# Exploring a nanobody interface on a NifU-type domain, swap by swap

The surface covered by this nanobody combined a short strand, the loops around it and the flanks of nearby helices, with aromatic side chains lying among scattered charges. It belongs to a NifU N-terminal domain-containing protein from Nevskiaceae, annotated as part of the NIF system for iron-sulfur cluster assembly. All structures and binding outcomes here were computed, and none was measured.

Target sequence: MSAPNAYGYPGPIWARFSAPTHVGDLDRPQGRLLLVEVGSPSAKSLLRLQLDLVDGGVAAARFKAYGCPTTIAVGEWLAAWLEHNTVARWPDLHAMQIREALEIPDDRAHCALMGEDAVRALHQQVAA

Starting nanobody: QVQLQESGGGLVQAGGSLRLSCKASGIIVSEYMMTWYRQAPGKERELVALILPDGETVTVDSVKGRFTISRDNVQNTVYLEMNNLKPEDTAVYYCNALDQLDWRGYWGQGTQVTVSS

This is the structural model for those sequences.
Amino acid sequence: MSAPNAYGYPGPIWARFSAPTHVGDLDRPQGRLLLVEVGSPSAKSLLRLQLDLVDGGVAAARFKAYGCPTTIAVGEWLAAWLEHNTVARWPDLHAMQIREALEIPDDRAHCALMGEDAVRALHQQVAA
Amino acid sequence: QVQLQESGGGLVQAGGSLRLSCKASGIIVSEYMMTWYRQAPGKERELVALILPDGETVTVDSVKGRFTISRDNVQNTVYLEMNNLKPEDTAVYYCNALDQLDWRGYWGQGTQVTVSS
């Protein structure tokens, strides 16, 4: 558990917001490209994920996010999580796991729900 | 063509005040995450304050209560109001605009702030 930093955000959020490594677009997907978008600019919160799915695993994940530092940190965390977790594990991801990993406070809980929604939408695309 | 033009820097005595301006062209500041950074000699650039498209602001503890970021959507300008300035606030201050949808960022040229004791 880390204390809030100078910006009013927990350390795990700030680390990912200030130096994301998964932001952007996929460069040359080799397998099945999955794309999901949850939220909207009018809702002032949007999360978009791109995945290169190869044999049930994620070879690369990239995200773009519109919103507060918490939204961006969720995108970064989730992209990294997806790169280390096969499709079989996706139903196990819940918003509370994201909240705990990033220490998301109650007033930003919707950001974690967006992350869960994104993975659920991705899982539906795989089942189709 | 996107341009960010900072102004309002200068030399000021400790305890004094300055207001920095970042006038933008080629973008609409209310659609961007607008950030003030600063860089002191020999140090890394650090975030000072930001304002999100919805108007929410974030300010670092070292300047909280002394610095205020604001935005004038009519003038397409972002401000950093700096009060009770200290010598450790001496730095070049940079304006940054980030389009969160395509992750494209733009930088101004910077404006020098020097706080003398």

Residues are numbered sequentially along each chain, without an antibody numbering scheme. A script chose the swaps, all in the binder, and each step was compared with the parent, the best design up to that point.

## 1. P53->M, Q100->F and D102->Y

P53 in CDR2 and Q100 in CDR3 both rested against target Y66, and Q100 also hydrogen-bonded to the backbone of target G67. D102 only grazed target K64.

The variant scored below the parent and had no reliable pose. Phenylalanine cannot make glutamine's side-chain hydrogen bond, and removing proline may have loosened CDR2, but these effects could not be separated.

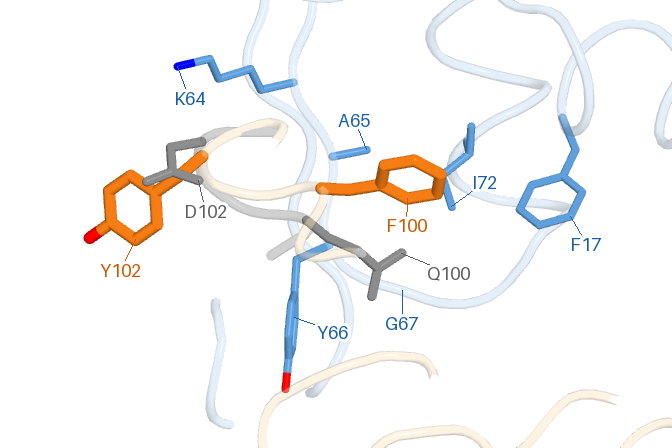
Q100->F and D102->Y near target K64, Y66 and G67, with old side chains in gray, new ones in orange and target residues in blue. The close-ups each come from a single predicted structure, whose polar contacts are dashed; the text counts only contacts that most of the models share.

## 2. L50->R, D54->S and V58->T

Along CDR2, L50 lay against target F17, D54 against target K44 and V58 against target Y9.

Together the swaps were predicted to be severely damaging, and the binder could not be placed with confidence. Putting charged or polar groups against two aromatic rings was a plausible cause.

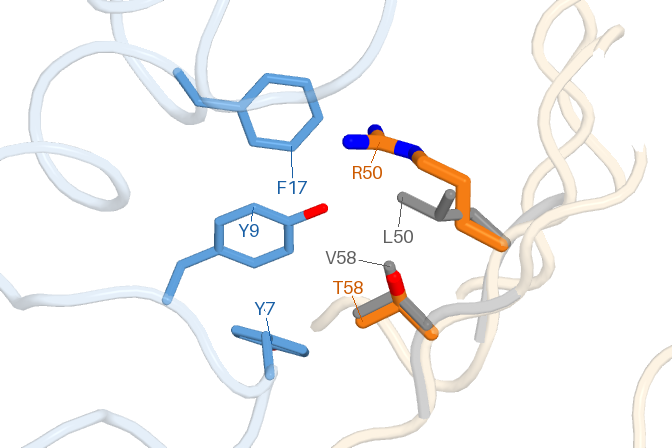
V58->T and L50->R, laid onto the parent's pose, beside target Y7, Y9 and F17.

## 3. E56->Q, Q100->L and L101->V

E56 in CDR2 formed a salt bridge with target R108 and a hydrogen bond with target Y9. Q100 and L101 both leaned on target Y66, with Q100 also bonded to target G67.

This combination scored far below the parent, leaving the binding mode uncertain. Glutamine lacks the charge for a salt bridge and leucine has no polar tip, so two polar anchors may have weakened at once.

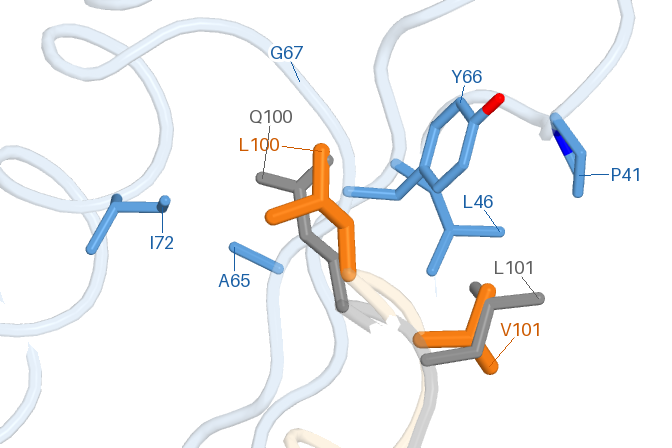
Q100->L and L101->V, superimposed on the parent's pose, near target L46, Y66 and G67.

## 4. T59->I, Q100->E and D102->Y

T59 in CDR2 brushed target A6 and Y7, and D102 brushed target K64. Q100 sat more firmly, on target Y66 and G67.

The prediction was heavily damaging, with no dependable pose. Since the other two residues made only faint contact, Q100->E was the natural suspect, though this step did not isolate it.

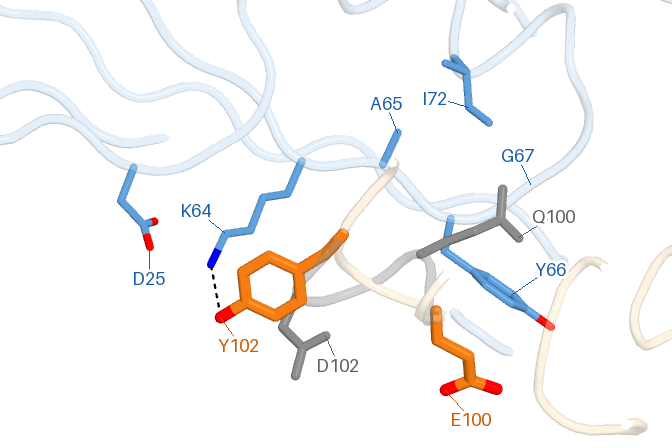
Q100->E and D102->Y among target D25, K64, Y66 and G67.

## 5. D102->S

The CDR3 aspartate lay at the fringe of the interface, just within reach of target K64.

Serine was predicted to be tolerated, scoring about level with the parent, which was retained. It skimmed the same lysine, suggesting that the aspartate's charge had contributed little.

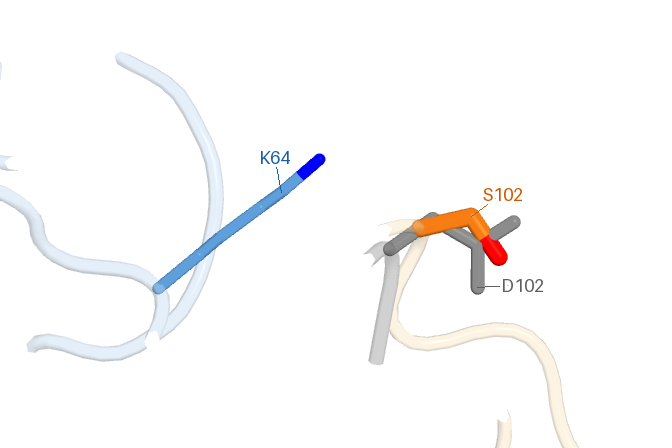
D102->S next to target K64.

## 6. M33->E, L50->K and L101->A

M33 in CDR1 and L50 shared the ring of target F17, while L101 touched target Y66.

The design fell far below the parent and yielded no trustworthy pose. Charged groups are costly to bury against phenylalanine, and alanine offers less packing surface than leucine. Either could have contributed.

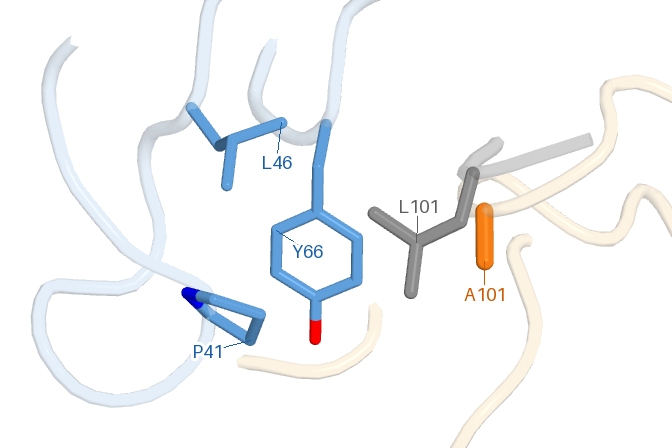
L101->A, placed on the parent's pose, near target P41, L46 and Y66.

## 7. E31->D, L52->I and L101->V

E31 in CDR1 lightly touched target Y66, L101 pressed against that same ring, and L52 in CDR2 covered target C68.

Although chemically conservative, the set was predicted to be damaging, and its pose was unresolved. Isoleucine and valine branch closer to the backbone than leucine, so shape may have mattered, but no contacts were available to test that idea.

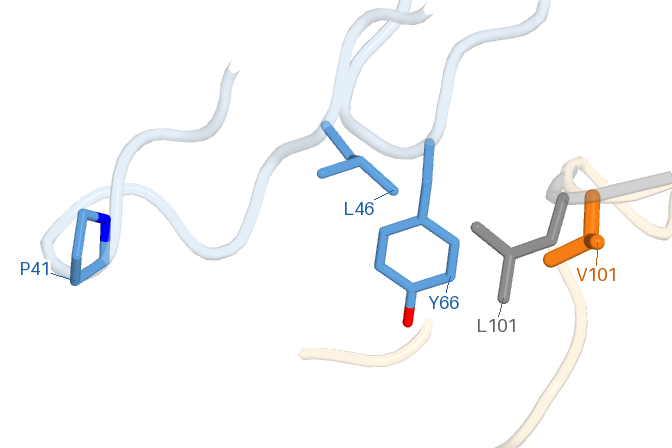
L101->V alongside target P41, L46 and Y66.

## 8. Q100->E

The glutamine stretched across target Y66 to hydrogen-bond with the backbone of target G67.

This swap alone scored far below the parent, with no credible pose. Glutamate has almost the same shape, but it carries a charge and cannot donate a hydrogen bond. The site therefore seemed to favor a neutral amide, and this swap could have been enough to explain step 4.

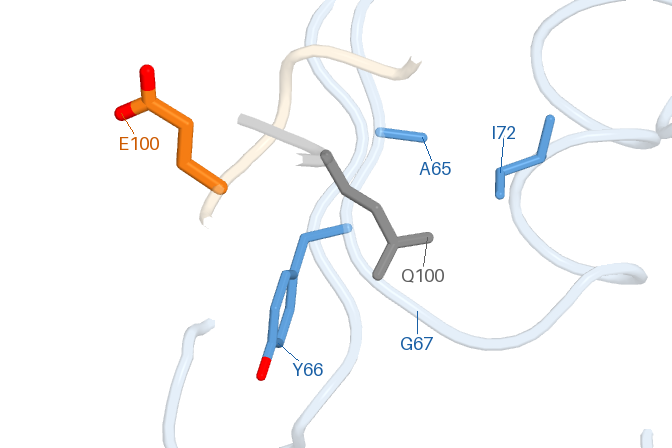
Q100->E beside target A65, Y66, G67 and I72.

## 9. L52->Y

The leucine sat against C68, in the target loop following the strand.

Tyrosine was predicted to be strongly damaging, and no convincing placement emerged. Its long, rigid ring was probably too large for the space.

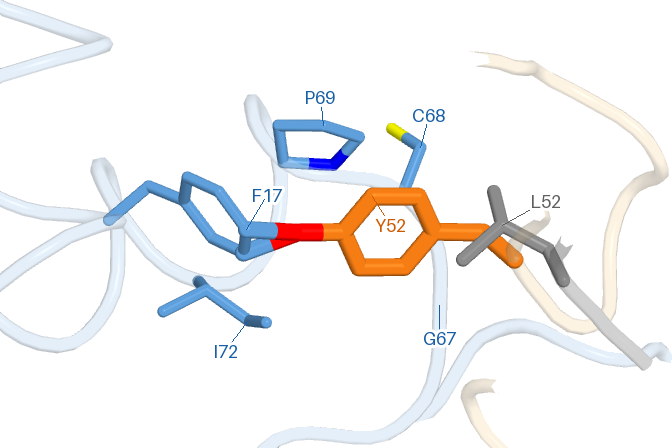
L52->Y near target F17, G67, C68 and P69.

## 10. Q100->M, D102->E and W103->Y

In CDR3, Q100 engaged target Y66 and G67, D102 skimmed target K64, and W103 nestled against target V23 and I72.

The variant scored below the parent. M100 still touched target Y66 but lacked the bond to G67, and E102 remained marginal. Y103 contacted target V23 and K64 and bonded to the backbone of A65, but no longer packed on I72. Binder V58 and V60 gained contact with target W14. Apparently the new interactions did not make up for the lost ones.

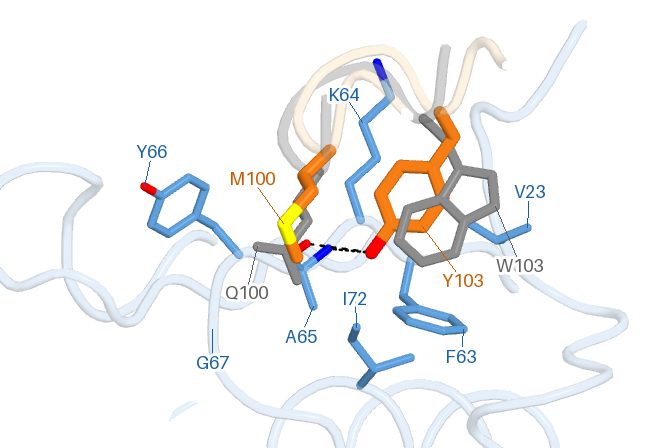
W103->Y and Q100->M around target V23, K64, A65, Y66 and I72.

## 11. D54->F

The CDR2 aspartate lay against target K44 without forming a salt bridge.

Phenylalanine was predicted to be advantageous, and this design became the parent. The ring kept the contact with target K44 and spread onto Y66 and G67. That broader packing may have helped, as may the removal of a charge with no clear partner.

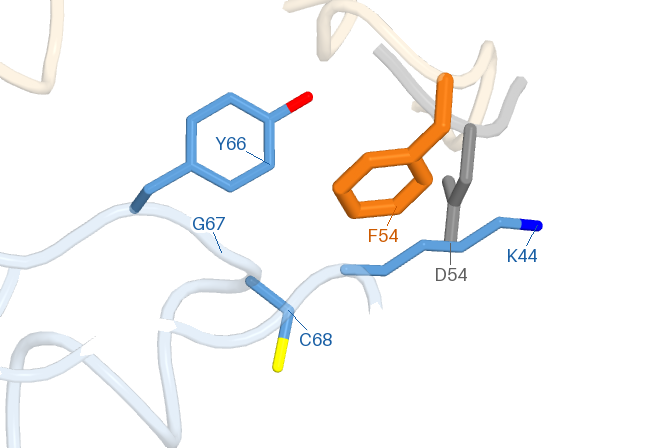
D54->F against target K44, Y66 and G67.

## 12. I28->S, T59->N and D102->E

I28 in CDR1 had no lasting contact with the target. T59 grazed target A6 and Y7, and D102 grazed target K64.

The trio scored above the parent and was carried forward. N59 made a main-chain hydrogen bond with the backbone of target Y7, and binder L101 picked up target L46. S28 stayed clear of the target, and E102 remained peripheral. A small adjustment in seating may have been responsible, but no single swap could be credited.

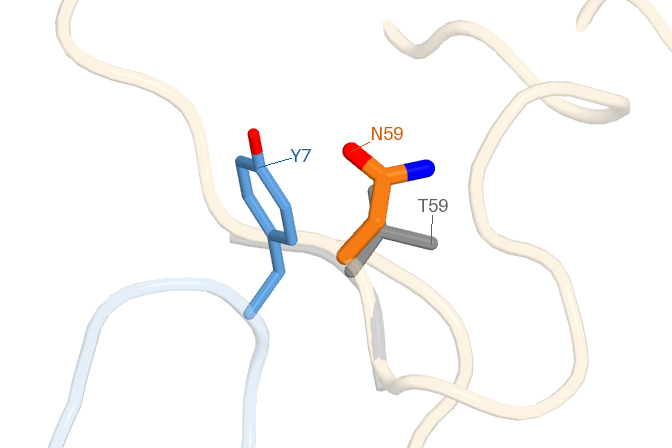
T59->N next to target Y7.

## 13. L52->T, F54->G and N59->T

Within CDR2, L52 now touched target G67 and C68, F54 covered target K44 and Y66, and N59 shared its backbone bond with target Y7.

The result scored far above the parent and replaced it. T52 still met target C68, but G54 hardly reached target K44, and the restored T59 only brushed target A6 and Y7. Elsewhere, binder E31 gained a backbone hydrogen bond to target Y66, and framework L47 gained both packing and a backbone bond with target Y7. Binder L101 lost its packing on target L46 and Y66, and the binder's own K64 left target Y7.

The local contacts did not explain so large a gain. A slimmer, more flexible CDR2 may have let the whole binder settle differently. Evidently the ring at position 54 was dispensable.

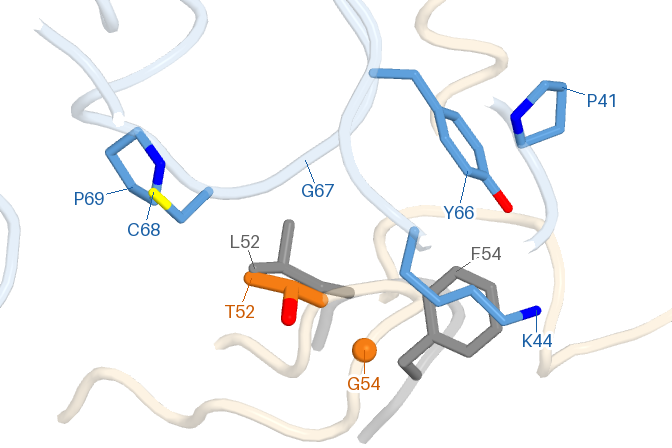
L52->T and F54->G near target K44, Y66, G67 and C68.

## 14. E56->F

The glutamate still linked target Y9 and R108, through a hydrogen bond and a salt bridge respectively.

Its replacement was predicted to be very damaging. F56 found no stable partner, and binder L47 and V58 both let go of target Y7, although T52 gained target G67. The glutamate had probably helped hold this side of the interface in place, consistent with step 3.

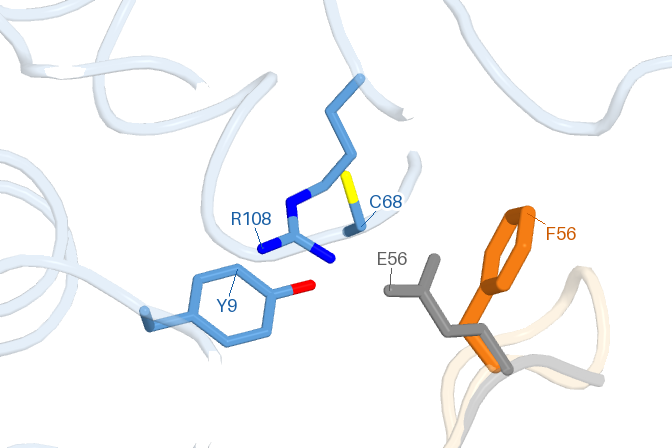
E56->F beside target Y9, C68 and R108.

## 15. L50->Y, G54->L and T59->R

L50 rested on target F17, while G54 and T59 made only glancing contact with target K44 and target A6 and Y7, respectively.

These swaps scored far below the parent. Y50 left target F17 to pack on Y9 and P69, also hydrogen-bonding to Y9. L54 lay against target K44, and R59 remained marginal. Binder S30 gained a backbone bond to target K44, while V58 lost target W14. Lost packing on the target's helical aromatics may have outweighed the additions.

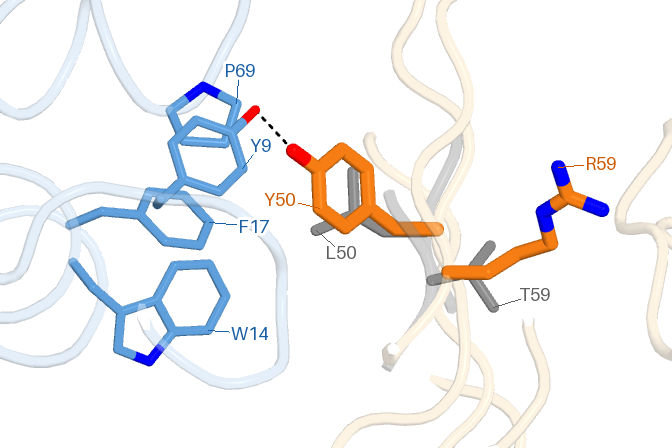
L50->Y and T59->R with target Y9, W14, F17 and P69.

## The resulting design

The design from step 13 was the best overall, scoring far above the start with a confidently modelled interface. Its net swaps were I28->S, L52->T, D54->G and D102->E.

Final nanobody: QVQLQESGGGLVQAGGSLRLSCKASGISVSEYMMTWYRQAPGKERELVALITPGGETVTVDSVKGRFTISRDNVQNTVYLEMNNLKPEDTAVYYCNALDQLEWRGYWGQGTQVTVSS

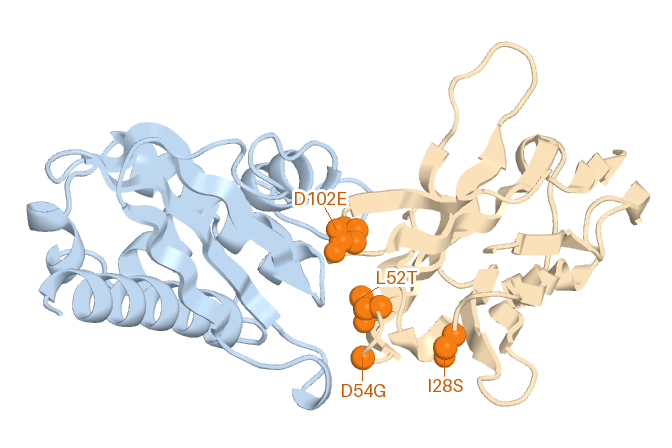
The final complex, with the target in pale blue, the binder in pale orange and side chains differing from the start as orange spheres.

## What this target wants from a binder

The predictions favored two polar anchors, each supported by a single swap: an acidic E56 facing target Y9 and R108, and a neutral Q100 reaching over target Y66 to the G67 backbone. Every design that replaced either scored below its parent.

Around these, they favored hydrophobic packing. Binder M33 and L50 covered target F17, L47 and V58 met target Y7 and W14, P53 touched target Y66, and W103 lay against target P20, V23 and I72. Framework V60 and D61 added contact at target A6. Evidence for these side chains was weaker, since they were changed only in groups or not at all.

Near target C68 and K44, the best prediction paired a small T52 with G54. Position 102 looked more forgiving: serine was tolerated, and the final glutamate formed a salt bridge with target K64 despite sitting near the like charge of target D25. The predictions argued against a bulky ring at 52, losing either anchor and, more tentatively, placing charges against target F17.